The target was a bacterial cupin type-1 domain-containing protein.

Target sequence: MQRIHIDDAEGTLFPAGRRTRVLVGKDSPLQAKGFVMGRVRIFPGGSIPPHEHFNEEIYHILSGSGEMEAGNETETVRAGDTVYLDPNIPHTLRNTGGSDMEILFVYSPAGVVEHWQEELEGKR

Starting antibody Fv, numbered sequentially along each chain: VH: EVQLVESGGGLVQPGGSLRLSCAASGFTVSDYFIHWVRQAPGKGLEWVASINSEAGRIYYADSVKGRFTISADTSKNTAYLQMNSLRAEDTAVYYCARILQDYGLPSSLLFMYWGQGTLVTVSS VL: DIQMTQSPSSLSASVGDRVTITCRASQDIYDHLAWYQQKPGKAPKLLIYSADNLLSGVPSRFSGSRSGTDFTLTISSLQPEDFATYYCQQYDVNRNTYTFGQGTKVEIK

The predicted pose of the binder on its target:
């Protein structure tokens, strides 16, 4: 059995005003063959900027509220909501609240998604 | 550029106290775990303590529990190691270190950034 | 606590030799093992992470492998700049603690 606590995961601070923590996946001591799982803390006014990937994905909102865009749809999301994101659908999540927004994400298949590196390099 | 600079080493008698400093630049100390690793003269490496001040997470090696206290001051971007009840076996070069922050790598396993070290000698 | 037993404690080899260094963990540590190089008076330098992944910029003559709880660092053709002390390091994810092997000093004849 392997265990990691979220407070022991440093994660990556992104320019768009969020910290992404991979808990199961390449940026973690915990690996899974079929999926990646993590948490994102989105600061007030921060976001997960527009992007797409071939992986299917879910976001589950743990706290806070914000605006979720997927394809041509826009919805307000709040704690307790789960959003399913089809492969290759463009999506973004913005924290429109005054406090941190916390989400859980899972995507499959496993691997590193290209948009994270592009963001760190300023290409997004 | 990520830099870590240790200071505060010196000669101290057994039972004495000493405080080491680890001044950080190129990153915010509260965003990462800061680690202390020591090396006795002619001996191997020993991990001593870790702190993530944002998350309030602190860990100690069994050899120093109850004698050493790790802390951080975000306003000075500096971590500290307070060493009390010093013994001859605490004589070592003390390094502060930070992990590699790179997406897609298991960063929690990897001491990438090291200071130059500060020597602590515990002797009569 | 997890114990790391590193062997040999020292070795002498010639330029061009194949060098092998071993670490054994006292229990299963999965692939949570790194290898470091340290030259006199310098801080350690990371070479290999997750047992067998070479860090970018490290020469390809370095490689790592795992068989159960036995881990191996190999230098396929020793160069003059490779004489140093080598350490393995494990991370206990369940306790958030770190343990280094005792070190292997590689001396060039």
């Amino acid at each position: 059995m392997q265990r990691i606590h979220i407070d022991d995961a440093e994660g990556t601070l992104f320019p768009a005003g969020r910290r992404t923590r991979v808990l199961v996946g390449k940026d973690s001591p915990l690996q899974a063959k079929g999926f990646v799982m993590g948490r994102v803390r989105i600061f007030p006014g921060g976001s997960i900027p527009p992007h797409e990937h071939f992986n299917e994905e879910i976001y589950h909102i743990l706290s806070g509220s914000g605006e979720m865009e997927a394809g041509n749809e826009t919805e307000t999301v709040r704690a307790g909501d789960t959003v399913y994101l089809d492969p290759n659908i463009p999506h973004t999540l913005r924290n429109t609240g005054g406090s941190d927004m916390e989400i859980l994400f899972v995507y499959s298949p496993a691997g590193v998604v290209e948009h994270w590196q592009e963001e760190l390099e300023g290409k997004r | 550029e990520v830099q870590l600079v240790e200071s505060g080493g010196g000669l101290v008698q057994p039972g004495g106290s000493l405080r080491l400093s680890c001044a950080a630049s190129g990153f915010t100390v509260s965003d990462y775990f800061i680690h202390w690793v020591r090396q006795a003269p002619g001996k191997g490496l020993e991990w001593v303590a870790s702190i993530n001040s944002e998350a309030g997470r602190i860990y100690y090696a069994d050899s120093v529990k109850g004698r050493f206290t790790i802390s951080a001051d975000t306003s000075k971007n500096t971590a500290y190691l307070q060493m009390n009840s010093l013994r001859a076996e605490d004589t070592a070069v003390y390094y502060c270190a930070r992990i590699l922050q790179d997406y897609g790598l298991p960063s929690s396993l990897l001491f990438m950034y090291w200071g130059q070290g500060t020597l602590v000698t515990v002797s009569s | 606590d997890i114990q790391m037993t590193q062997s040999p404690s020292s070795l002498s080899a010639s330029v061009g030799d194949r060098v092998t260094i071993t670490c054994r963990a006292s229990q299963d540590i999965y692939d949570h093992l790194a290898w470091y190089q340290q030259k006199p008076g310098k801080a350690p330098k990371l070479l290999i992470y997750s047992a067998d992944n070479l860090l970018s910029g490290v020469p390809s003559r370095f490689s790592g492998s795992r068989s159960g709880t036995d881990f191996t660092l190999t230098i396929s053709s020793l160069q003059p700049e490779d004489f140093a002390t080598y350490y393995c390091q494990q991370y206990d994810v369940n306790r958030n603690t770190y343990t280094f092997g005792q070190g292997t000093k590689v001396e060039i004849k």

Every structure and outcome here reflects a computer's prediction, not a measurement at the bench.

The first step combined heavy Tyr32Trp/Gln101Asn with light Tyr30Ile/Asn94Ser. Heavy Tyr32 had rested against target Glu10, heavy Gln101 had hydrogen-bonded to target Thr12, and both light residues had bonded to the target's N-terminal backbone. The variant ranked lower than the start and was dropped. It could not be placed reliably, so lost hydrogen bonds were only a possible cause.

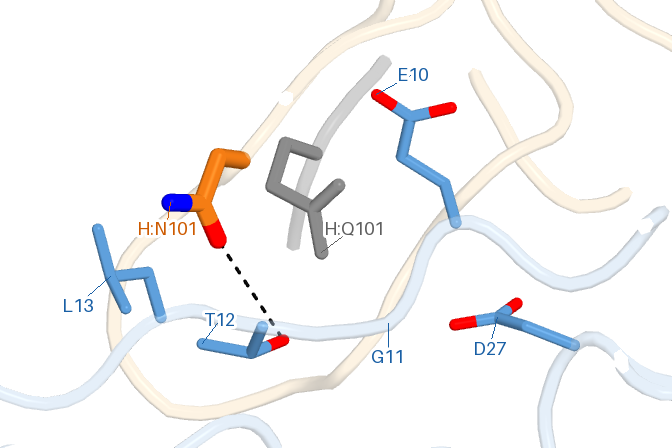
Heavy Gln101Asn near target Glu10, Thr12 and Asp27, with the old side chain gray, the new one orange and target residues blue. The close-ups each come from a single predicted structure, whose polar contacts are dashed; a bond that most other predictions lack is treated as absent in the text.

Step two, heavy Leu100Arg, changed a CDR-H3 residue with no lasting target contact. It brought a predicted gain and was kept. The arginine found no stable partner either, while heavy Ile99 and Leu109 lost touch with target Glu10 and Pro29, respectively. The contacts did not explain the improvement.

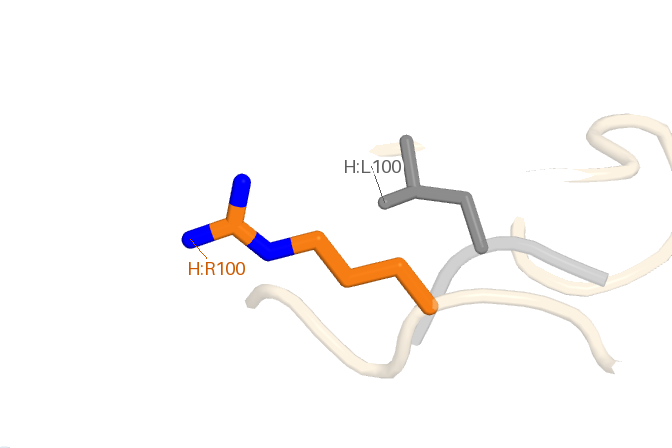
Heavy Leu100Arg, with no target residue close enough to draw.

Light Val93Ser/Asn96Asp replaced a valine lying against target Gln2 and Pro29 and an asparagine grazing target Asp8. This ranked far below the best design so far and was discarded. No dependable pose emerged. Serine may have given up useful packing, or aspartate may have repelled Asp8.

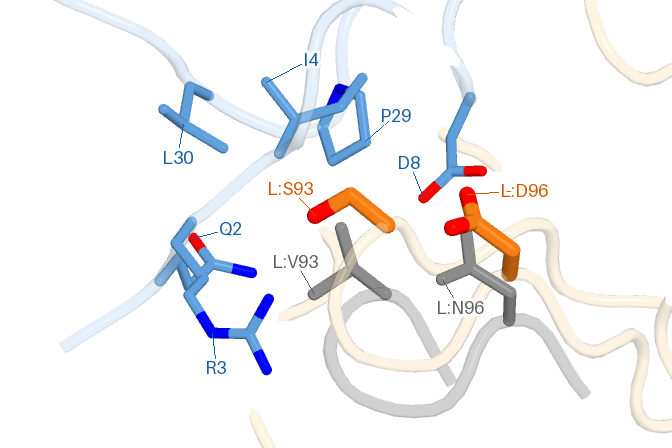
Light Val93Ser/Asn96Asp with target Gln2, Asp8 and Pro29.

Next came heavy Gly104Leu/Pro106Leu. The glycine had brushed target Lys26 and Val112, and the proline had skimmed target Lys26 through Ser28. The pair ranked higher and was carried forward. Heavy Leu104 now met target Trp116, and heavy Leu106 met target Leu120. Covering this hydrophobic helix surface probably helped, though neither edit was tested alone.

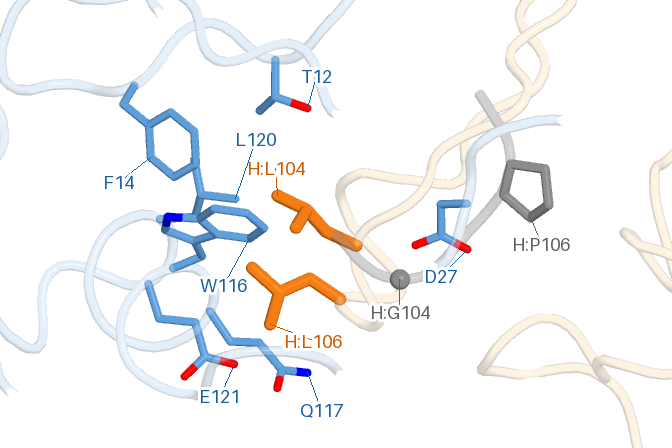
Heavy Gly104Leu/Pro106Leu with target Asp27, Trp116 and Leu120.

Heavy Tyr32Met exchanged the ring beside target Glu10 for a flexible side chain. The result was a predicted gain, and the edit stayed. Methionine kept that contact, heavy Arg98 gained a salt bridge to Glu10, and packing on target Asp8 and Trp116 grew, although heavy Glu54 lost its bridge to target Arg41. The slimmer residue may have made room for Arg98.

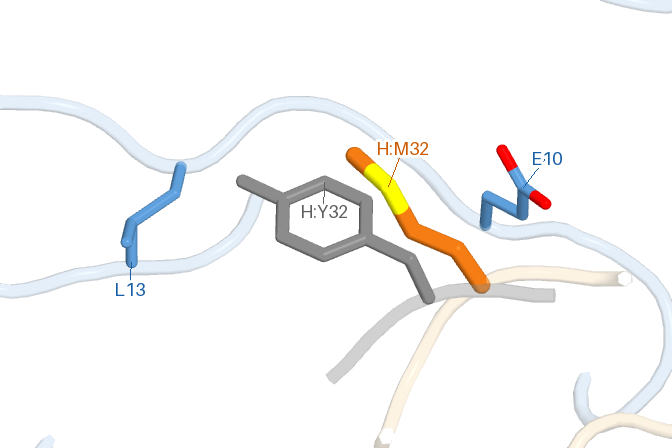
Heavy Tyr32Met with target Glu10 and Leu13.

In heavy Phe33Val/Asp102Ile, the phenylalanine had lain against target Asp8 and Glu10, and the aspartate against target Ser28. The design ranked worse and was set aside. Valine retained the packing and backbone hydrogen bond with Glu10 but missed Asp8, isoleucine held no contact, and the heavy Arg98 salt bridge disappeared. These losses apparently outweighed new bonds elsewhere.

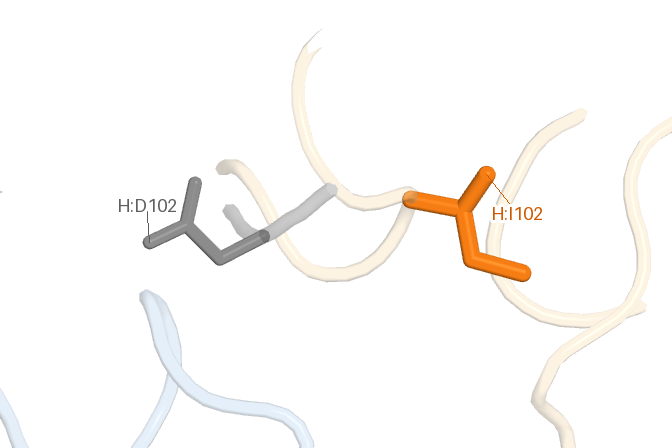
Heavy Asp102Ile, with the old binder laid onto the new pose and no target residue close enough to draw.

Step seven paired heavy Arg98Lys with light Asn94Gln. The arginine had bridged to target Glu10, and the asparagine had hydrogen-bonded to the backbone of target Met1 and Arg3. A large predicted loss ruled the pair out. Lysine preserved the bridge, but glutamine lost the side-chain bond to Arg3, and the pose shifted, shedding some CDR-H3 packing. Side-chain geometry seemed to matter even with the chemistry conserved.

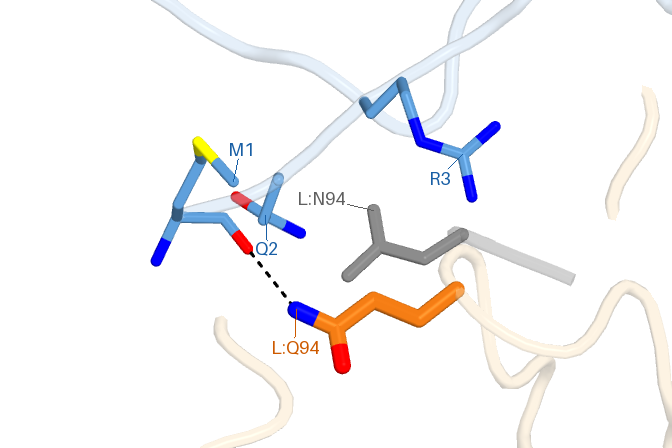
Light Asn94Gln with target Met1, Gln2 and Arg3.

Heavy Ala55Gly/Leu104Gly/Leu105Ile arrived with light Tyr30Lys. On the target, the alanine had touched Asp7, the leucines had together engaged Asp27, Val112 and Trp116, and the tyrosine had held Met1 and Gln2. The combination ranked far lower and was rejected. With its placement uncertain, no single edit could be blamed.

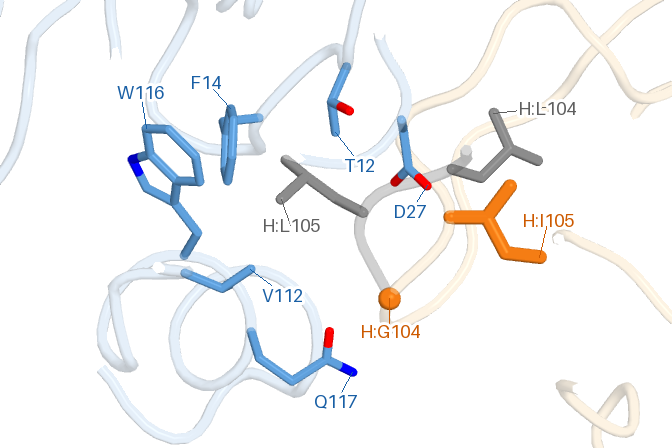
Heavy Leu104Gly/Leu105Ile with target Asp27, Val112 and Trp116.

Heavy Arg57Lys/Leu104Phe altered an arginine that lay along target His5 and Asp7 and formed a salt bridge with Asp8, plus a leucine whose backbone bonded to target Asp27. It ranked far worse and went no further. There was no trustworthy pose to inspect. Lysine may have been a poor substitute for arginine's broad, flat tip, or phenylalanine may have crowded the loop.

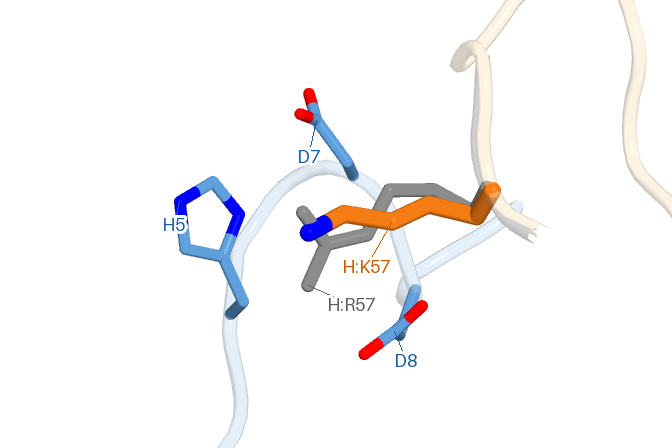
Heavy Arg57Lys with target His5, Asp7 and Asp8.

Step ten, heavy Phe33Gly, removed the ring resting on target Asp8 and Glu10. The predicted loss was large, so phenylalanine stayed. The variant's pose was unresolved, but this lone edit suggested that the ring supported the interface, or that glycine left the loop too flexible.

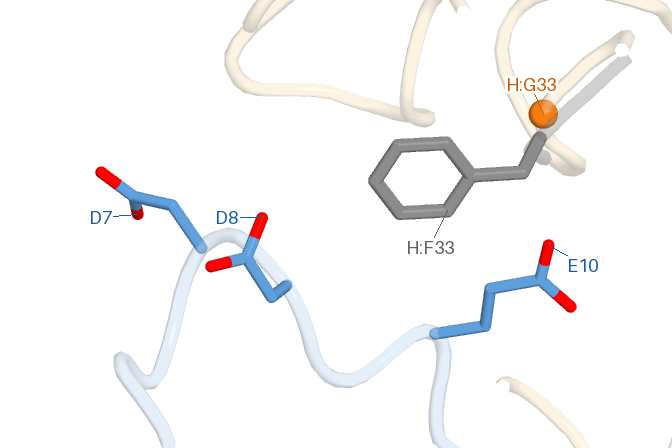
Heavy Phe33Gly laid onto the earlier design's pose, with target Asp7, Asp8 and Glu10.

Heavy Ile99Phe/Leu105Ile/Ser107Thr/Phe111Arg reworked CDR-H3. Of the old residues, only Leu105 had consistently touched the target, at Asp27, Val112 and Trp116. The set ranked better and became the best design so far. Isoleucine settled against target Lys26 and Val112, threonine grazed target Gln117 and Leu120, and the other two made no regular contact. A change in loop shape was plausible, but the contacts offered no clear explanation.

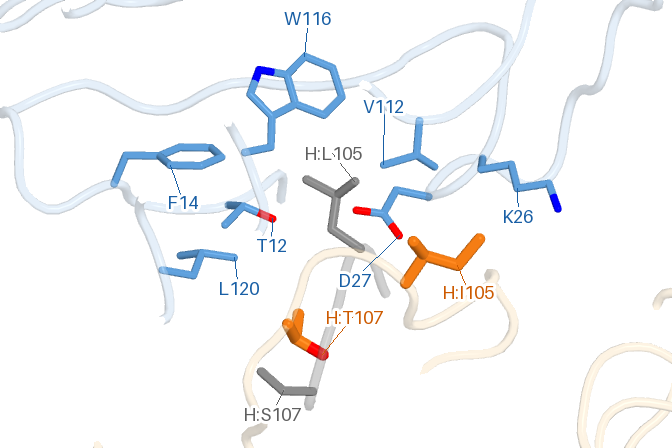
Heavy Leu105Ile/Ser107Thr with target Lys26, Val112, Trp116 and Leu120.

Heavy Asn52Leu/Ala55Gly replaced an asparagine just reaching target Glu10 and the alanine against target Asp7. Ranking higher, the pair was retained. Leucine pressed against target Asp8 and Glu10, while glycine only brushed Asp7. Heavy Glu54 gained a salt bridge to target Arg21, and heavy Arg100 bonded to the backbone of target Asp27. Leucine may have suited the carbon portions of the acidic side chains, with glycine letting the loop adjust.

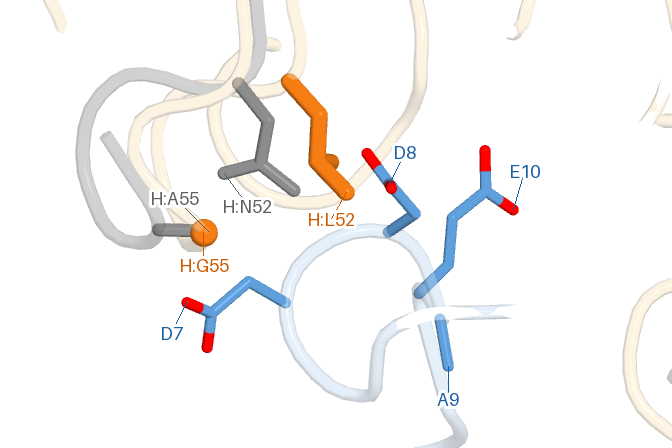
Heavy Asn52Leu/Ala55Gly with target Asp7, Asp8 and Glu10.

Light His32Arg/Tyr91Phe changed two residues that sat against target Pro29, the histidine also hydrogen-bonding to target Gln2. This gave a predicted loss and was not adopted. Arginine kept the Gln2 bond and bonded to Pro29's backbone, but neither new residue packed against the proline. That may have been the cost, along with a shifted pose that broke the salt bridge to target Arg21.

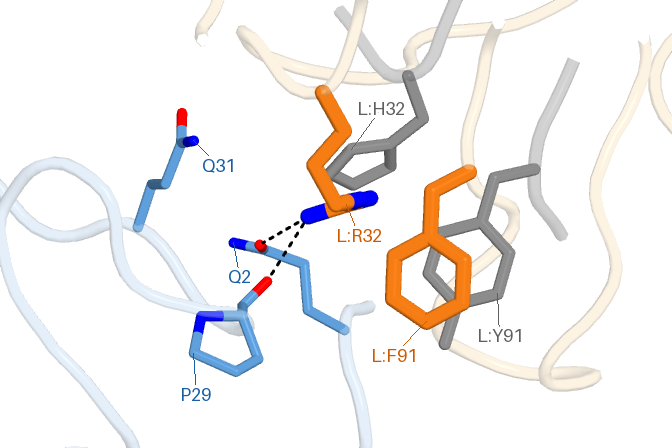
Light His32Arg/Tyr91Phe with target Gln2, Pro29 and Gln31.

Heavy Tyr103Phe was tried with light Tyr30Ala. The heavy tyrosine had leaned on target Lys26 and shared a backbone hydrogen bond with target Asp27, while the light one had held target Met1 and Gln2. The variant ranked far lower and was dropped. Phenylalanine made no persistent contact, alanine only skimmed Gln2, and CDR-H3 lost hydrogen bonds to Asp27 despite gaining a salt bridge there. Either edit could have been responsible.

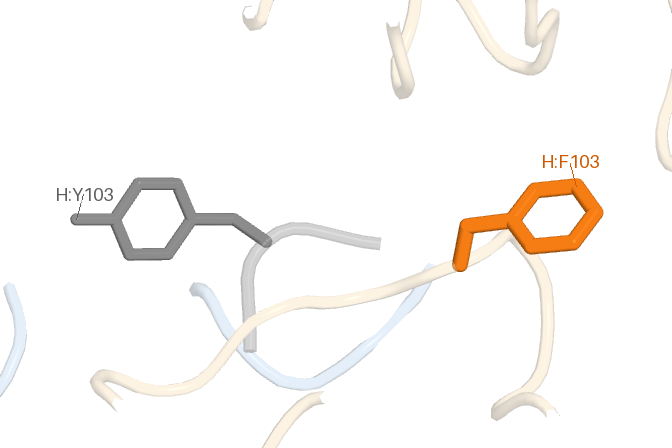
Heavy Tyr103Phe, with the old binder laid onto the new pose and no target residue near enough to show.

The overall best came from step twelve and ranked far higher than the start, with a confidently predicted interface. It carried heavy Tyr32Met/Asn52Leu/Ala55Gly/Ile99Phe/Leu100Arg/Gly104Leu/Leu105Ile/Pro106Leu/Ser107Thr/Phe111Arg and an unchanged light chain.

Final design: VH: EVQLVESGGGLVQPGGSLRLSCAASGFTVSDMFIHWVRQAPGKGLEWVASILSEGGRIYYADSVKGRFTISADTSKNTAYLQMNSLRAEDTAVYYCARFRQDYLILTSLLRMYWGQGTLVTVSS VL: DIQMTQSPSSLSASVGDRVTITCRASQDIYDHLAWYQQKPGKAPKLLIYSADNLLSGVPSRFSGSRSGTDFTLTISSLQPEDFATYYCQQYDVNRNTYTFGQGTKVEIK

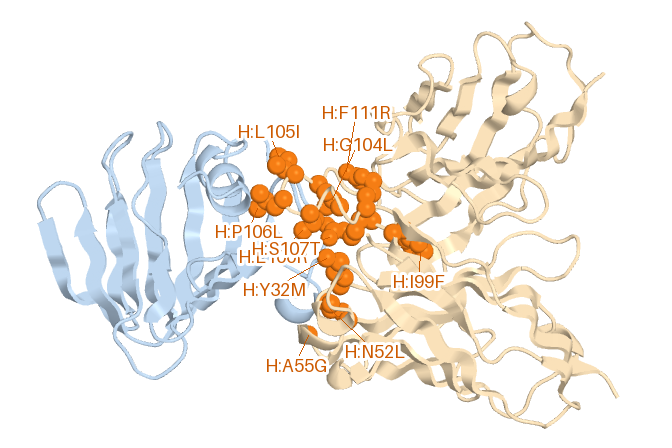
The final complex, with the target pale blue, the binder pale orange and side chains that differ from the start as orange spheres.

The predictions favored meeting target Asp8 and Glu10 with both charge and bulk: arginines at heavy 57, 98 and 100, a hydrogen bond from heavy Tyr59, and packing from heavy Phe33 and Leu52. Methionine outranked tyrosine at heavy 32. Acidic heavy Asp31 and Glu54 complemented target Arg19, Arg21 and Arg41. Aliphatic side chains at heavy 105 and 106 covered target Val112, Trp116 and Leu120, while the loop's backbone bonded to target Asp27.

On the light chain, the predictions favored keeping Tyr30, His32 and Asn94 for hydrogen bonds to the target's N-terminus, Tyr91 and Val93 against target Pro29, and neutral Asn96 beside target Asp8. The clearest thing to avoid was stripping the side chain from heavy Phe33. Replacing those light residues or heavy Tyr103, or swapping interface arginines for lysine, also accompanied predicted losses, though only ever in combined edits.